# A nanobody against a Thermococcus DUF4325 protein

The starting design is a nanobody that lies against its target, a DUF4325 domain-containing protein from Thermococcus, using mainly its framework and CDR3. All structures and outcomes here come from prediction rather than measurement, and real binding may differ.

Target: MCERIDLGKEIAPVLSSRDLVKELAERIGSKKVILDFKNVEFISHSFAHELLMYKSRNQNVELVNMNPSVAKMLEVVEKHLKGEKKHPEIKITRKSILSIIT

Starting design: EVQLVESGGGQVETGGSLRLSCQASGSVFSISLSAWFRQRPGKEREFVATIDYSDDELTYGSSVKGRFTISRDNAKSTVYLQMNSLKPEDTAVYYCYAQTRRSYSWGQGTQVTVSS

In silico complex, binder last:
């Protein structure tokens, strides 16, 4: 039915690279998947940011079993993405790349 | 691959300080992030602090922020955790963690005991 990916065992207990999200996206394609954080102990801000951006564009992905540290990081980054102040502009000329946080 | 050895643990009274060290060997120039975790009695391992080597960004767990400081000394391939204002709830086995682009390693842990 739905593919489940154990991120901690299949990748690492600390997920800190934007490249990991790109690799996940390529693996997932259009499939319906569950990303299982049971064995993930920490994620970086940059990983969380990239993952949430990916998830906002892809309704086929569900996140489960986040420990308190991972859940807190996701919450913090999600608030930044949604409550982002009117930032300087990202003017219409923009640079969509400017929205990437390292 | 990277090997990690923690040291500096021990017993200290409430309000005291300790400095943990984590010396790395092996592929140390490939390390991109180091961290400290801890496992308190009867609880799961939890995040304490990280240092990201690309920009020296520091992140702390909410229960230790303001009291603990992570730092590194590249010449010695060593990461430190300075722990101030220690409380009995800080009693735990502290683990060093390091990762490269392709691998990661845990240390074997060092016990910190904070007595009242």
């Amino acid at each position: 039915m739905c593919e489940r990916i154990d991120l901690g065992k299949e990748i690492a207990p600390v997920l800190s690279s934007r490249d990991l999200v790109k690799e996940l996206a390529e693996r997932i394609g259009s499939k319906k998947v569950i990303l299982d954080f049971k064995n993930v102990e920490f994620i970086s801000h940059s990983f969380a940011h990239e993952l949430l951006m990916y998830k906002s564009r892809n309704q086929n992905v569900e996140l489960v079993n986040m420990n308190p540290s991972v859940a807190k990081m996701l919450e913090v980054v999600e608030k930044h993405l949604k409550g982002e102040k009117k930032h300087p502009e990202i003017k219409i000329t923009r640079k969509s790349i400017l929205s990437i946080i390292t | 691959e990277v090997q990690l050895v923690e040291s500096g643990g021990g017993q200290v009274e409430t309000g005291g300080s300790l400095r943990l060290s984590c010396q790395a060997s092996g592929s140390v120039f490939s390390i991109s992030l180091s961290a400290w975790f801890r496992q308190r009695p009867g609880k799961e391992r939890e995040f304490v602090a990280t240092i990201d080597y690309s920009d020296d960004e520091l992140t702390y767990g909410s229960s230790v922020k303001g009291r603990f400081t992570i730092s590194r000394d590249n010449a010695k391939s060593t990461v430190y955790l300075q722990m101030n204002s220690l409380k009995p709830e800080d009693t735990a086995v502290y683990y060093c963690y390091a990762q490269t682009r392709r691998s990661y390693s845990w240390g074997q842990g060092t016990q910190v005991t904070v007595s009242s």

Numbering is sequential along each chain, not an antibody scheme. In CDR3, Y97 and Y104 together cover the target loop A12–V14, and Q99 hydrogen-bonds to target S16. Framework F37 lies against target V14, E41 and F42, with F47 and CDR2's T50 also meeting that phenylalanine. Framework R45 forms a salt bridge with target E41, which W106 touches too.

Each step mutates the incumbent, the best design so far, and is compared with it.

## CDR3 and its surroundings

What do D55G and Y104F do together? Computed binding is about unchanged, and the starting design stays. Position 55 in CDR2 makes no lasting contact either way. F104 covers target A12 and P13 as tyrosine did, suggesting that the hydroxyl is dispensable, although F37 loses touch with target F42.

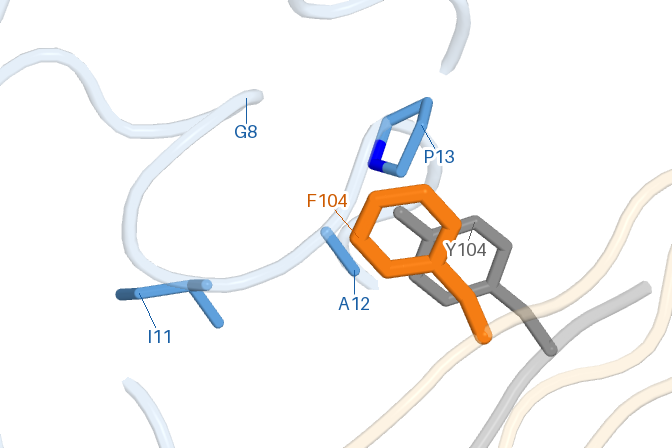
Y104F beside target A12 and P13, with the old side chain in gray, the new one in orange and target residues in blue. The close-ups each come from a single predicted structure, whose polar contacts are dashed; the text counts only contacts that most of the models share.

How do T50S and Y97P fare? The variant is predicted to bind about equally and is not kept. The smaller S50 only grazes target F42 and M73, and P97 gives up the contact with target P13 and V14. The nanobody docks differently, however, so the tie says little about these residues in the original pose.

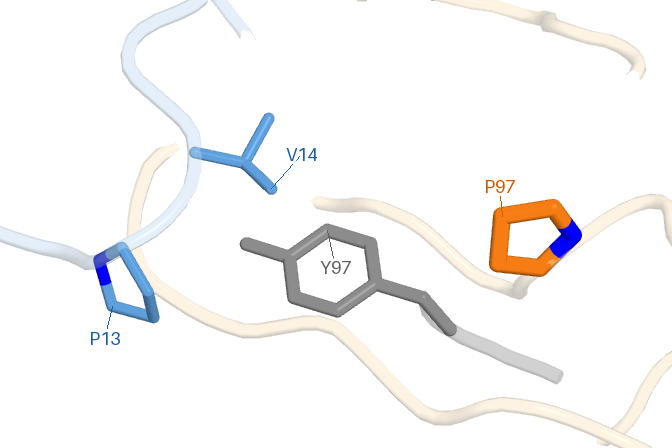
Y97P with target P13 and V14.

What follows from L33H with Y104L? This is a far poorer predicted binder, with no reliable placement on the target. L33 in CDR1 only brushed target V14 and S16, while Y104 covered target A12 and P13. Leucine may be a poor substitute for a flat ring, but the more polar H33 could also be responsible.

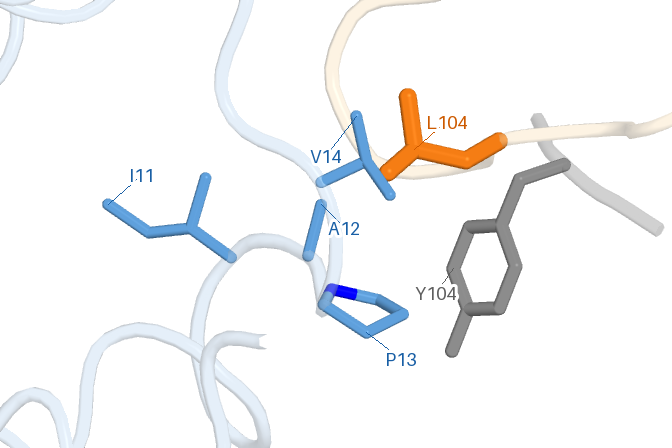
Y104L near target A12, P13 and V14.

And Y97S with Y104F? Computed binding goes down sharply, and no dependable pose emerges. Since F104 was tolerated earlier, suspicion falls on S97, too small to cover target P13 and V14. Still, proline at 97 was tolerated in another pose and with another partner, so tyrosine is no absolute requirement.

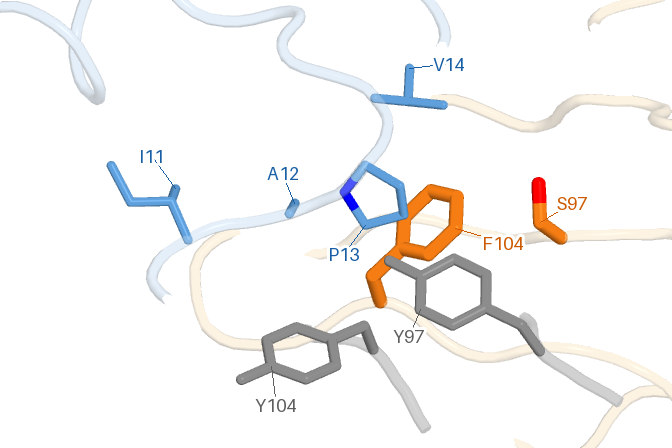
Y97S and Y104F around target A12, P13 and V14.

## CDR1, CDR2 and the target loops

What comes of S34N and S54D? The pair is predicted to bind better and becomes the incumbent. Neither serine had a lasting contact, nor does N34 in CDR1. In CDR2, D54 just reaches target S17, and E57 now rests against target H45. These modest changes hint at a closer-fitting CDR2, but neither mutation can be credited separately.

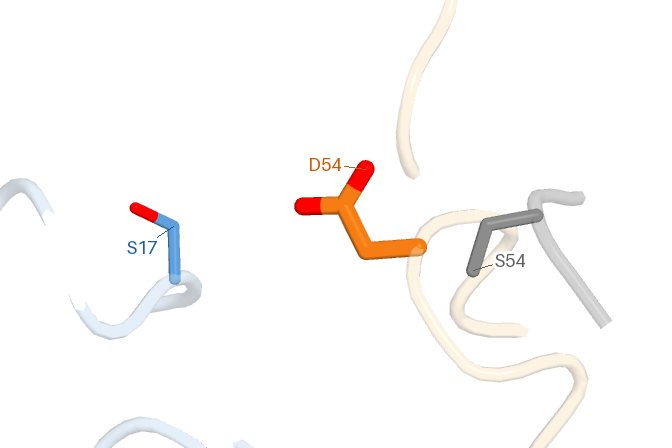
S54D next to target S17.

What does T50R do alone? It is computed to be strongly unfavorable, leaving the docking uncertain. Threonine sat against target F42, and a long, charged arginine probably cannot fit into that space.

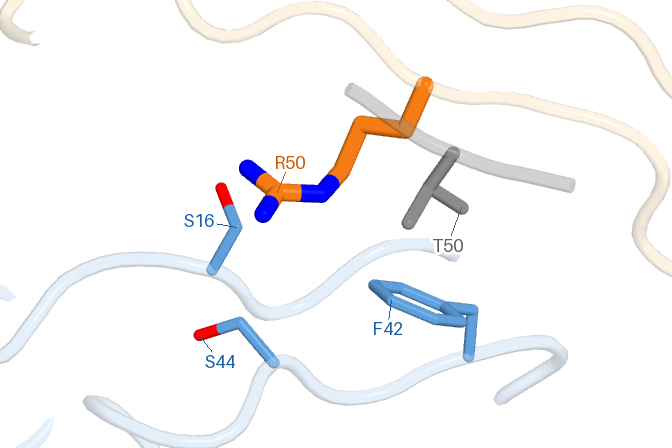
T50R among target S16, F42 and S44.

How about Y97R with Y104T? The result is predicted to bind much worse, without a trustworthy pose. In the incumbent, Y97 touches target V14 and Y104 covers target A12 and P13. Replacing both rings with a charged residue and a small polar one plausibly leaves this nonpolar patch poorly matched.

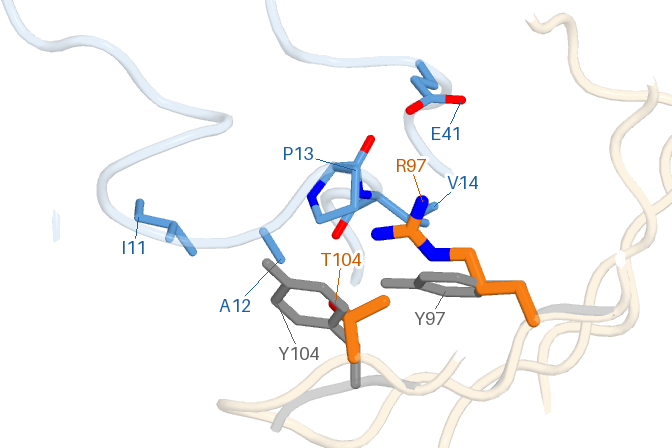
Y97R and Y104T laid onto the earlier design's pose, near target A12, P13, V14 and E41.

What is the effect of S32F? Computed binding goes up, and this becomes the incumbent, retaining N34 and D54. The CDR1 serine made no lasting contact, whereas phenylalanine lies against target S16 and S17. The pose shifts: D52 gains hydrogen bonds to target S16 and the S17 backbone, D54 gains one to target S17, and E57 stops resting against target H45. The ring seems to seat the nanobody where CDR2's carboxylates can meet the target's hydrogen-bond donors.

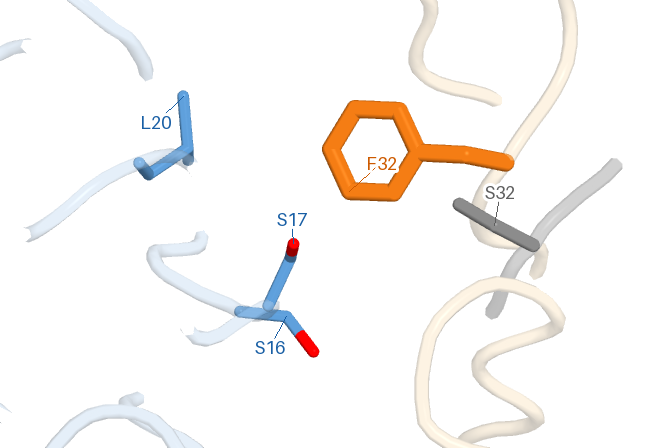
S32F beside target S16, S17 and L20.

## CDR3 and CDR2 across the interface

What happens with R101E and Y104E? They yield a much poorer predicted binder whose position cannot be settled. R101 in CDR3 formed a salt bridge with target E23, on a helix, where glutamate would face a like charge. E104 also puts charge where a ring covered target A12 and P13. Either could account for the loss.

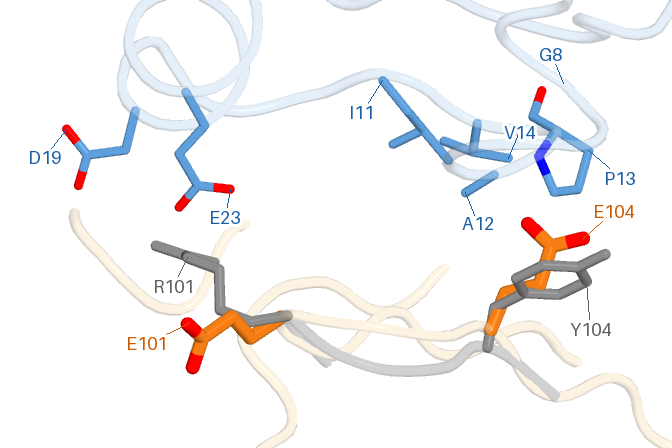
R101E and Y104E laid onto the earlier design's pose, with target A12, P13, D19 and E23.

How does V28T with D52N compare? It is predicted to bind far worse. Position 28 in CDR1 stays out of contact. N52 bonds only to the backbone of target S16, replacing aspartate's bonds to both serines. As the pose shifts, F32 leaves those serines and D54 loses its bond to target S17. Asparagine swaps an accepting oxygen for a donor group, which may upset this network.

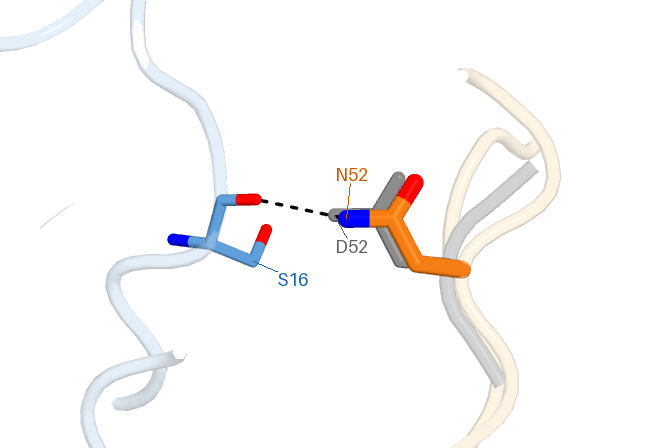
D52N at target S16, with the old binder laid onto the new pose.

What about D54P? This mutation is computed to be highly unfavorable, and no convincing complex forms. D54 touched and hydrogen-bonded to target S17, albeit near the like charge of target D19. Proline removes that repulsion, but its side chain cannot hydrogen-bond, and its rigidity may distort CDR2.

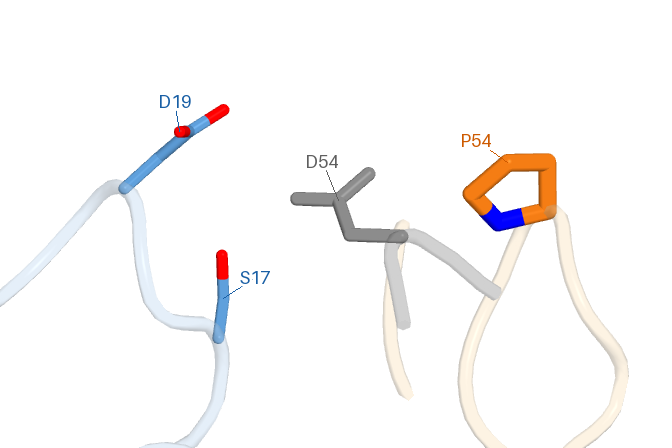
D54P laid onto the earlier design's pose, beside target S17 and D19.

And Y104P? Computed binding goes down steeply, with no credible docking. This single mutation shows that position 104 matters. Proline probably lacks the reach to cover target A12 and P13, and it may also bend CDR3.

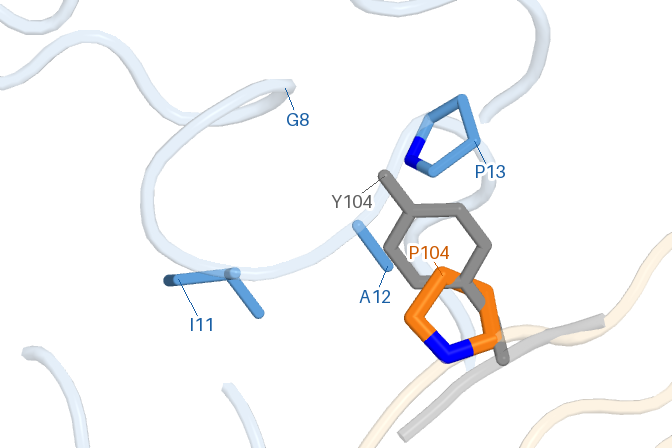
Y104P laid onto the earlier design's pose, near target A12 and P13.

What do Y97I and R101K bring? The variant is a far poorer predicted binder. The local contacts do not explain it: I97 still meets target P13 and V14, and K101 keeps the salt bridge to target E23. The pose shifts, however, separating F32 from target S16, L33 from target V14 and R45 from target E41. New hydrogen bonds, from N34 to target S16 and D52 to target S46, apparently do not compensate.

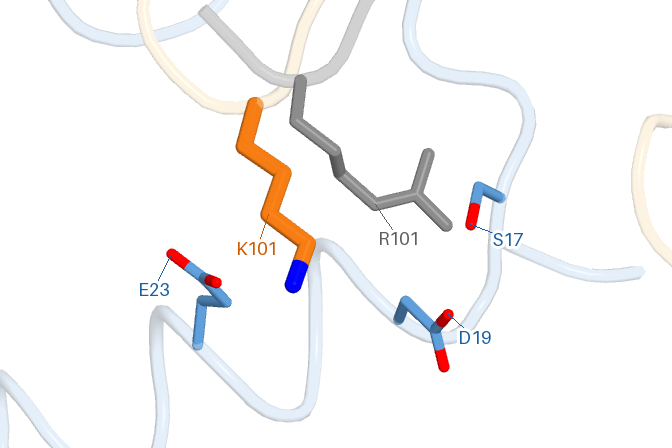
R101K with target S17, D19 and E23.

How do E57N and R101H turn out? Together they are predicted to bind much worse. E57 hydrogen-bonded to target S46, including its backbone, and R101 paired with target E23; neither shorter, largely uncharged replacement holds a contact. In the shifted pose D55 bonds to target S46, but F32 loses target S16 and D52 loses both serine bonds. The original residues may anchor the pose at separate points.

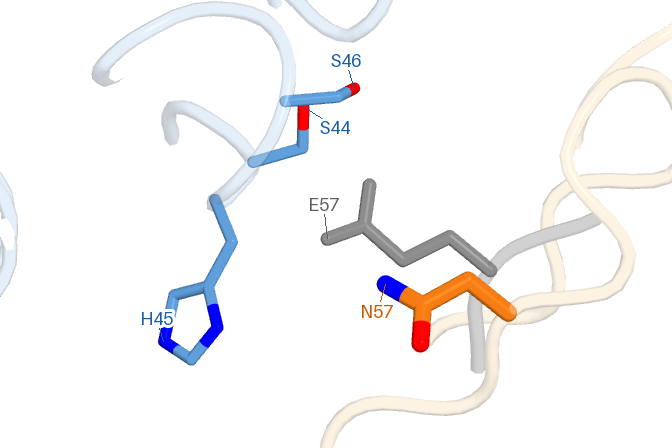
E57N near target S44, H45 and S46.

What results from T50A with Y104Q? Computed binding goes down a long way. The nanobody adopts another pose, in which A50 scarcely reaches target F42 and Q104 bonds to the backbone of target V14 instead of covering target A12 and P13. Since a smaller residue at 50 was tolerated once, the missing ring is the likelier cause, though this is not isolated.

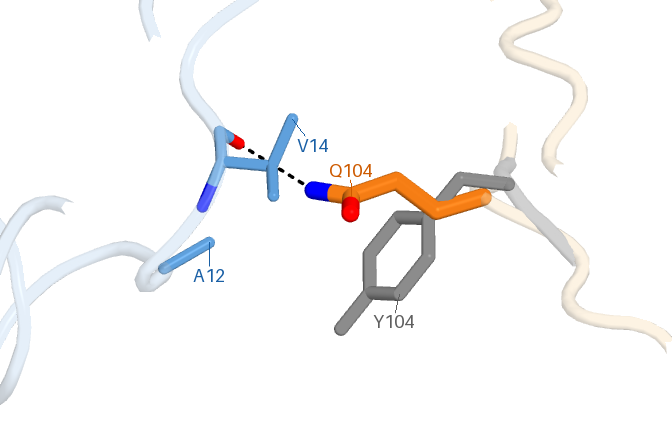
Y104Q with target A12 and V14, the old binder laid onto the new pose.

## CDR2 and its neighbors

What does T59S change? Predicted binding stays about level, and the incumbent stands. Serine touches target F42 as threonine did, and E57 gains a hydrogen bond to the backbone of target H45. Threonine's methyl group appears to add little.

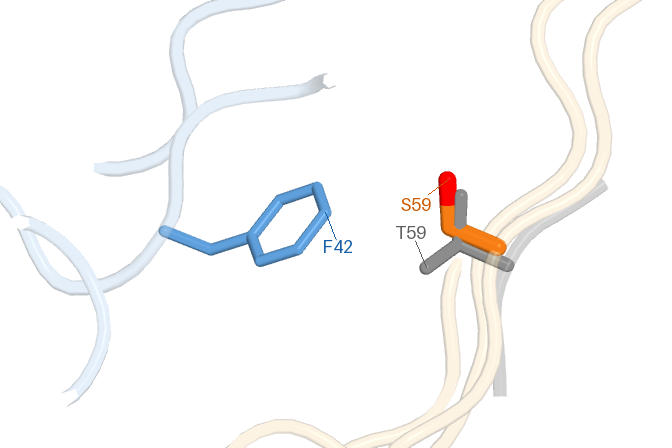
T59S against target F42.

How does F32H with D52N do? The combination is computed to be very unfavorable. The more polar H32 does not hold phenylalanine's place against target S16 and S17, and N52 merely skims target S16. The pose shifts and D54 leaves target S17, a loss that Q99's new contact with target V14 does not seem to offset.

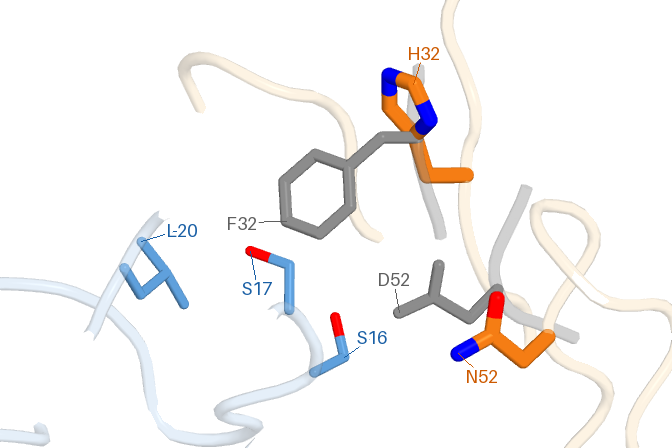
F32H and D52N near target S16, S17 and L20.

And D52N with L58I? This is a much poorer predicted binder. Position 58 has no lasting contact before or after. N52 bonds only to the backbone of target S16, while the shifted pose costs F32 both serines and D54 its bond to target S17. D52N is never tested alone, but large losses with three different partners strongly implicate it.

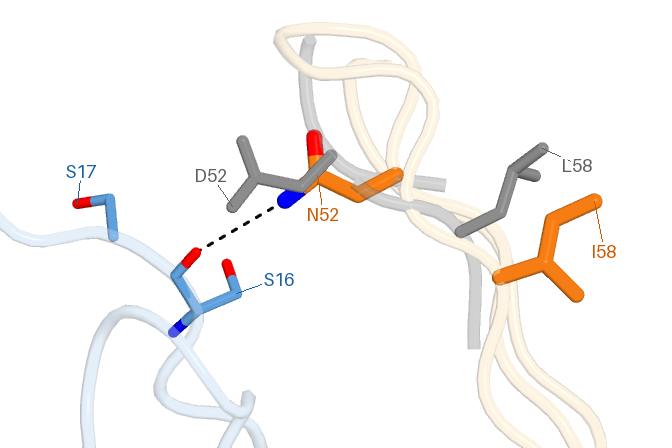
D52N and L58I with target S16 and S17.

## The whole interface

The best design carries S32F, S34N and S54D. It is predicted to bind far better than the start, with moderate confidence in the modelled interface.

Final design: EVQLVESGGGQVETGGSLRLSCQASGSVFSIFLNAWFRQRPGKEREFVATIDYDDDELTYGSSVKGRFTISRDNAKSTVYLQMNSLKPEDTAVYYCYAQTRRSYSWGQGTQVTVSS

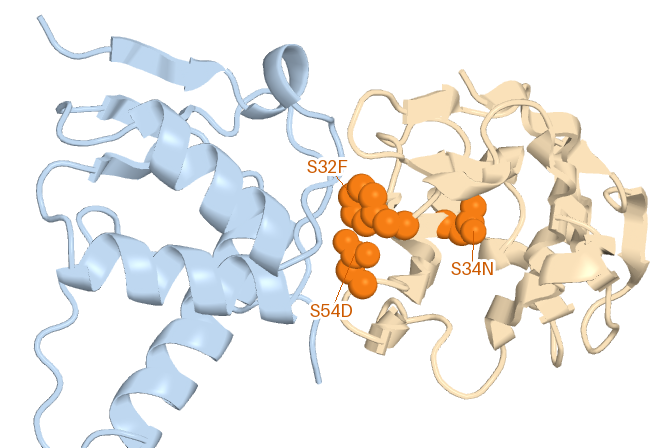
The final complex, with the target in pale blue, the binder in pale orange and side chains that differ from the start as orange spheres.

The predictions favor nonpolar cover for target A12–V14. That means an aromatic ring at binder position 104 and, less certainly, tyrosine at 97, supported by L33, F37 and W106. Around target F42 they favor compact side chains at 50 and 59, alongside F47.

At target S16 and S17, the favored arrangement is phenylalanine at 32 with aspartates at 52 and 54. N34 accompanies these, though its own contribution is unknown. Charged residues complete the modelled interface: R101 pairs with target E23, R45 with target E41 and D55 with target R18, while E57 bonds to target S46.

The predictions argue against arginine at 50, proline at 54 or 104, and probably asparagine at 52 or other nonaromatic residues at 104. Even conservative swaps deserve caution, since a variant can keep its local contacts yet shift the pose and lose others.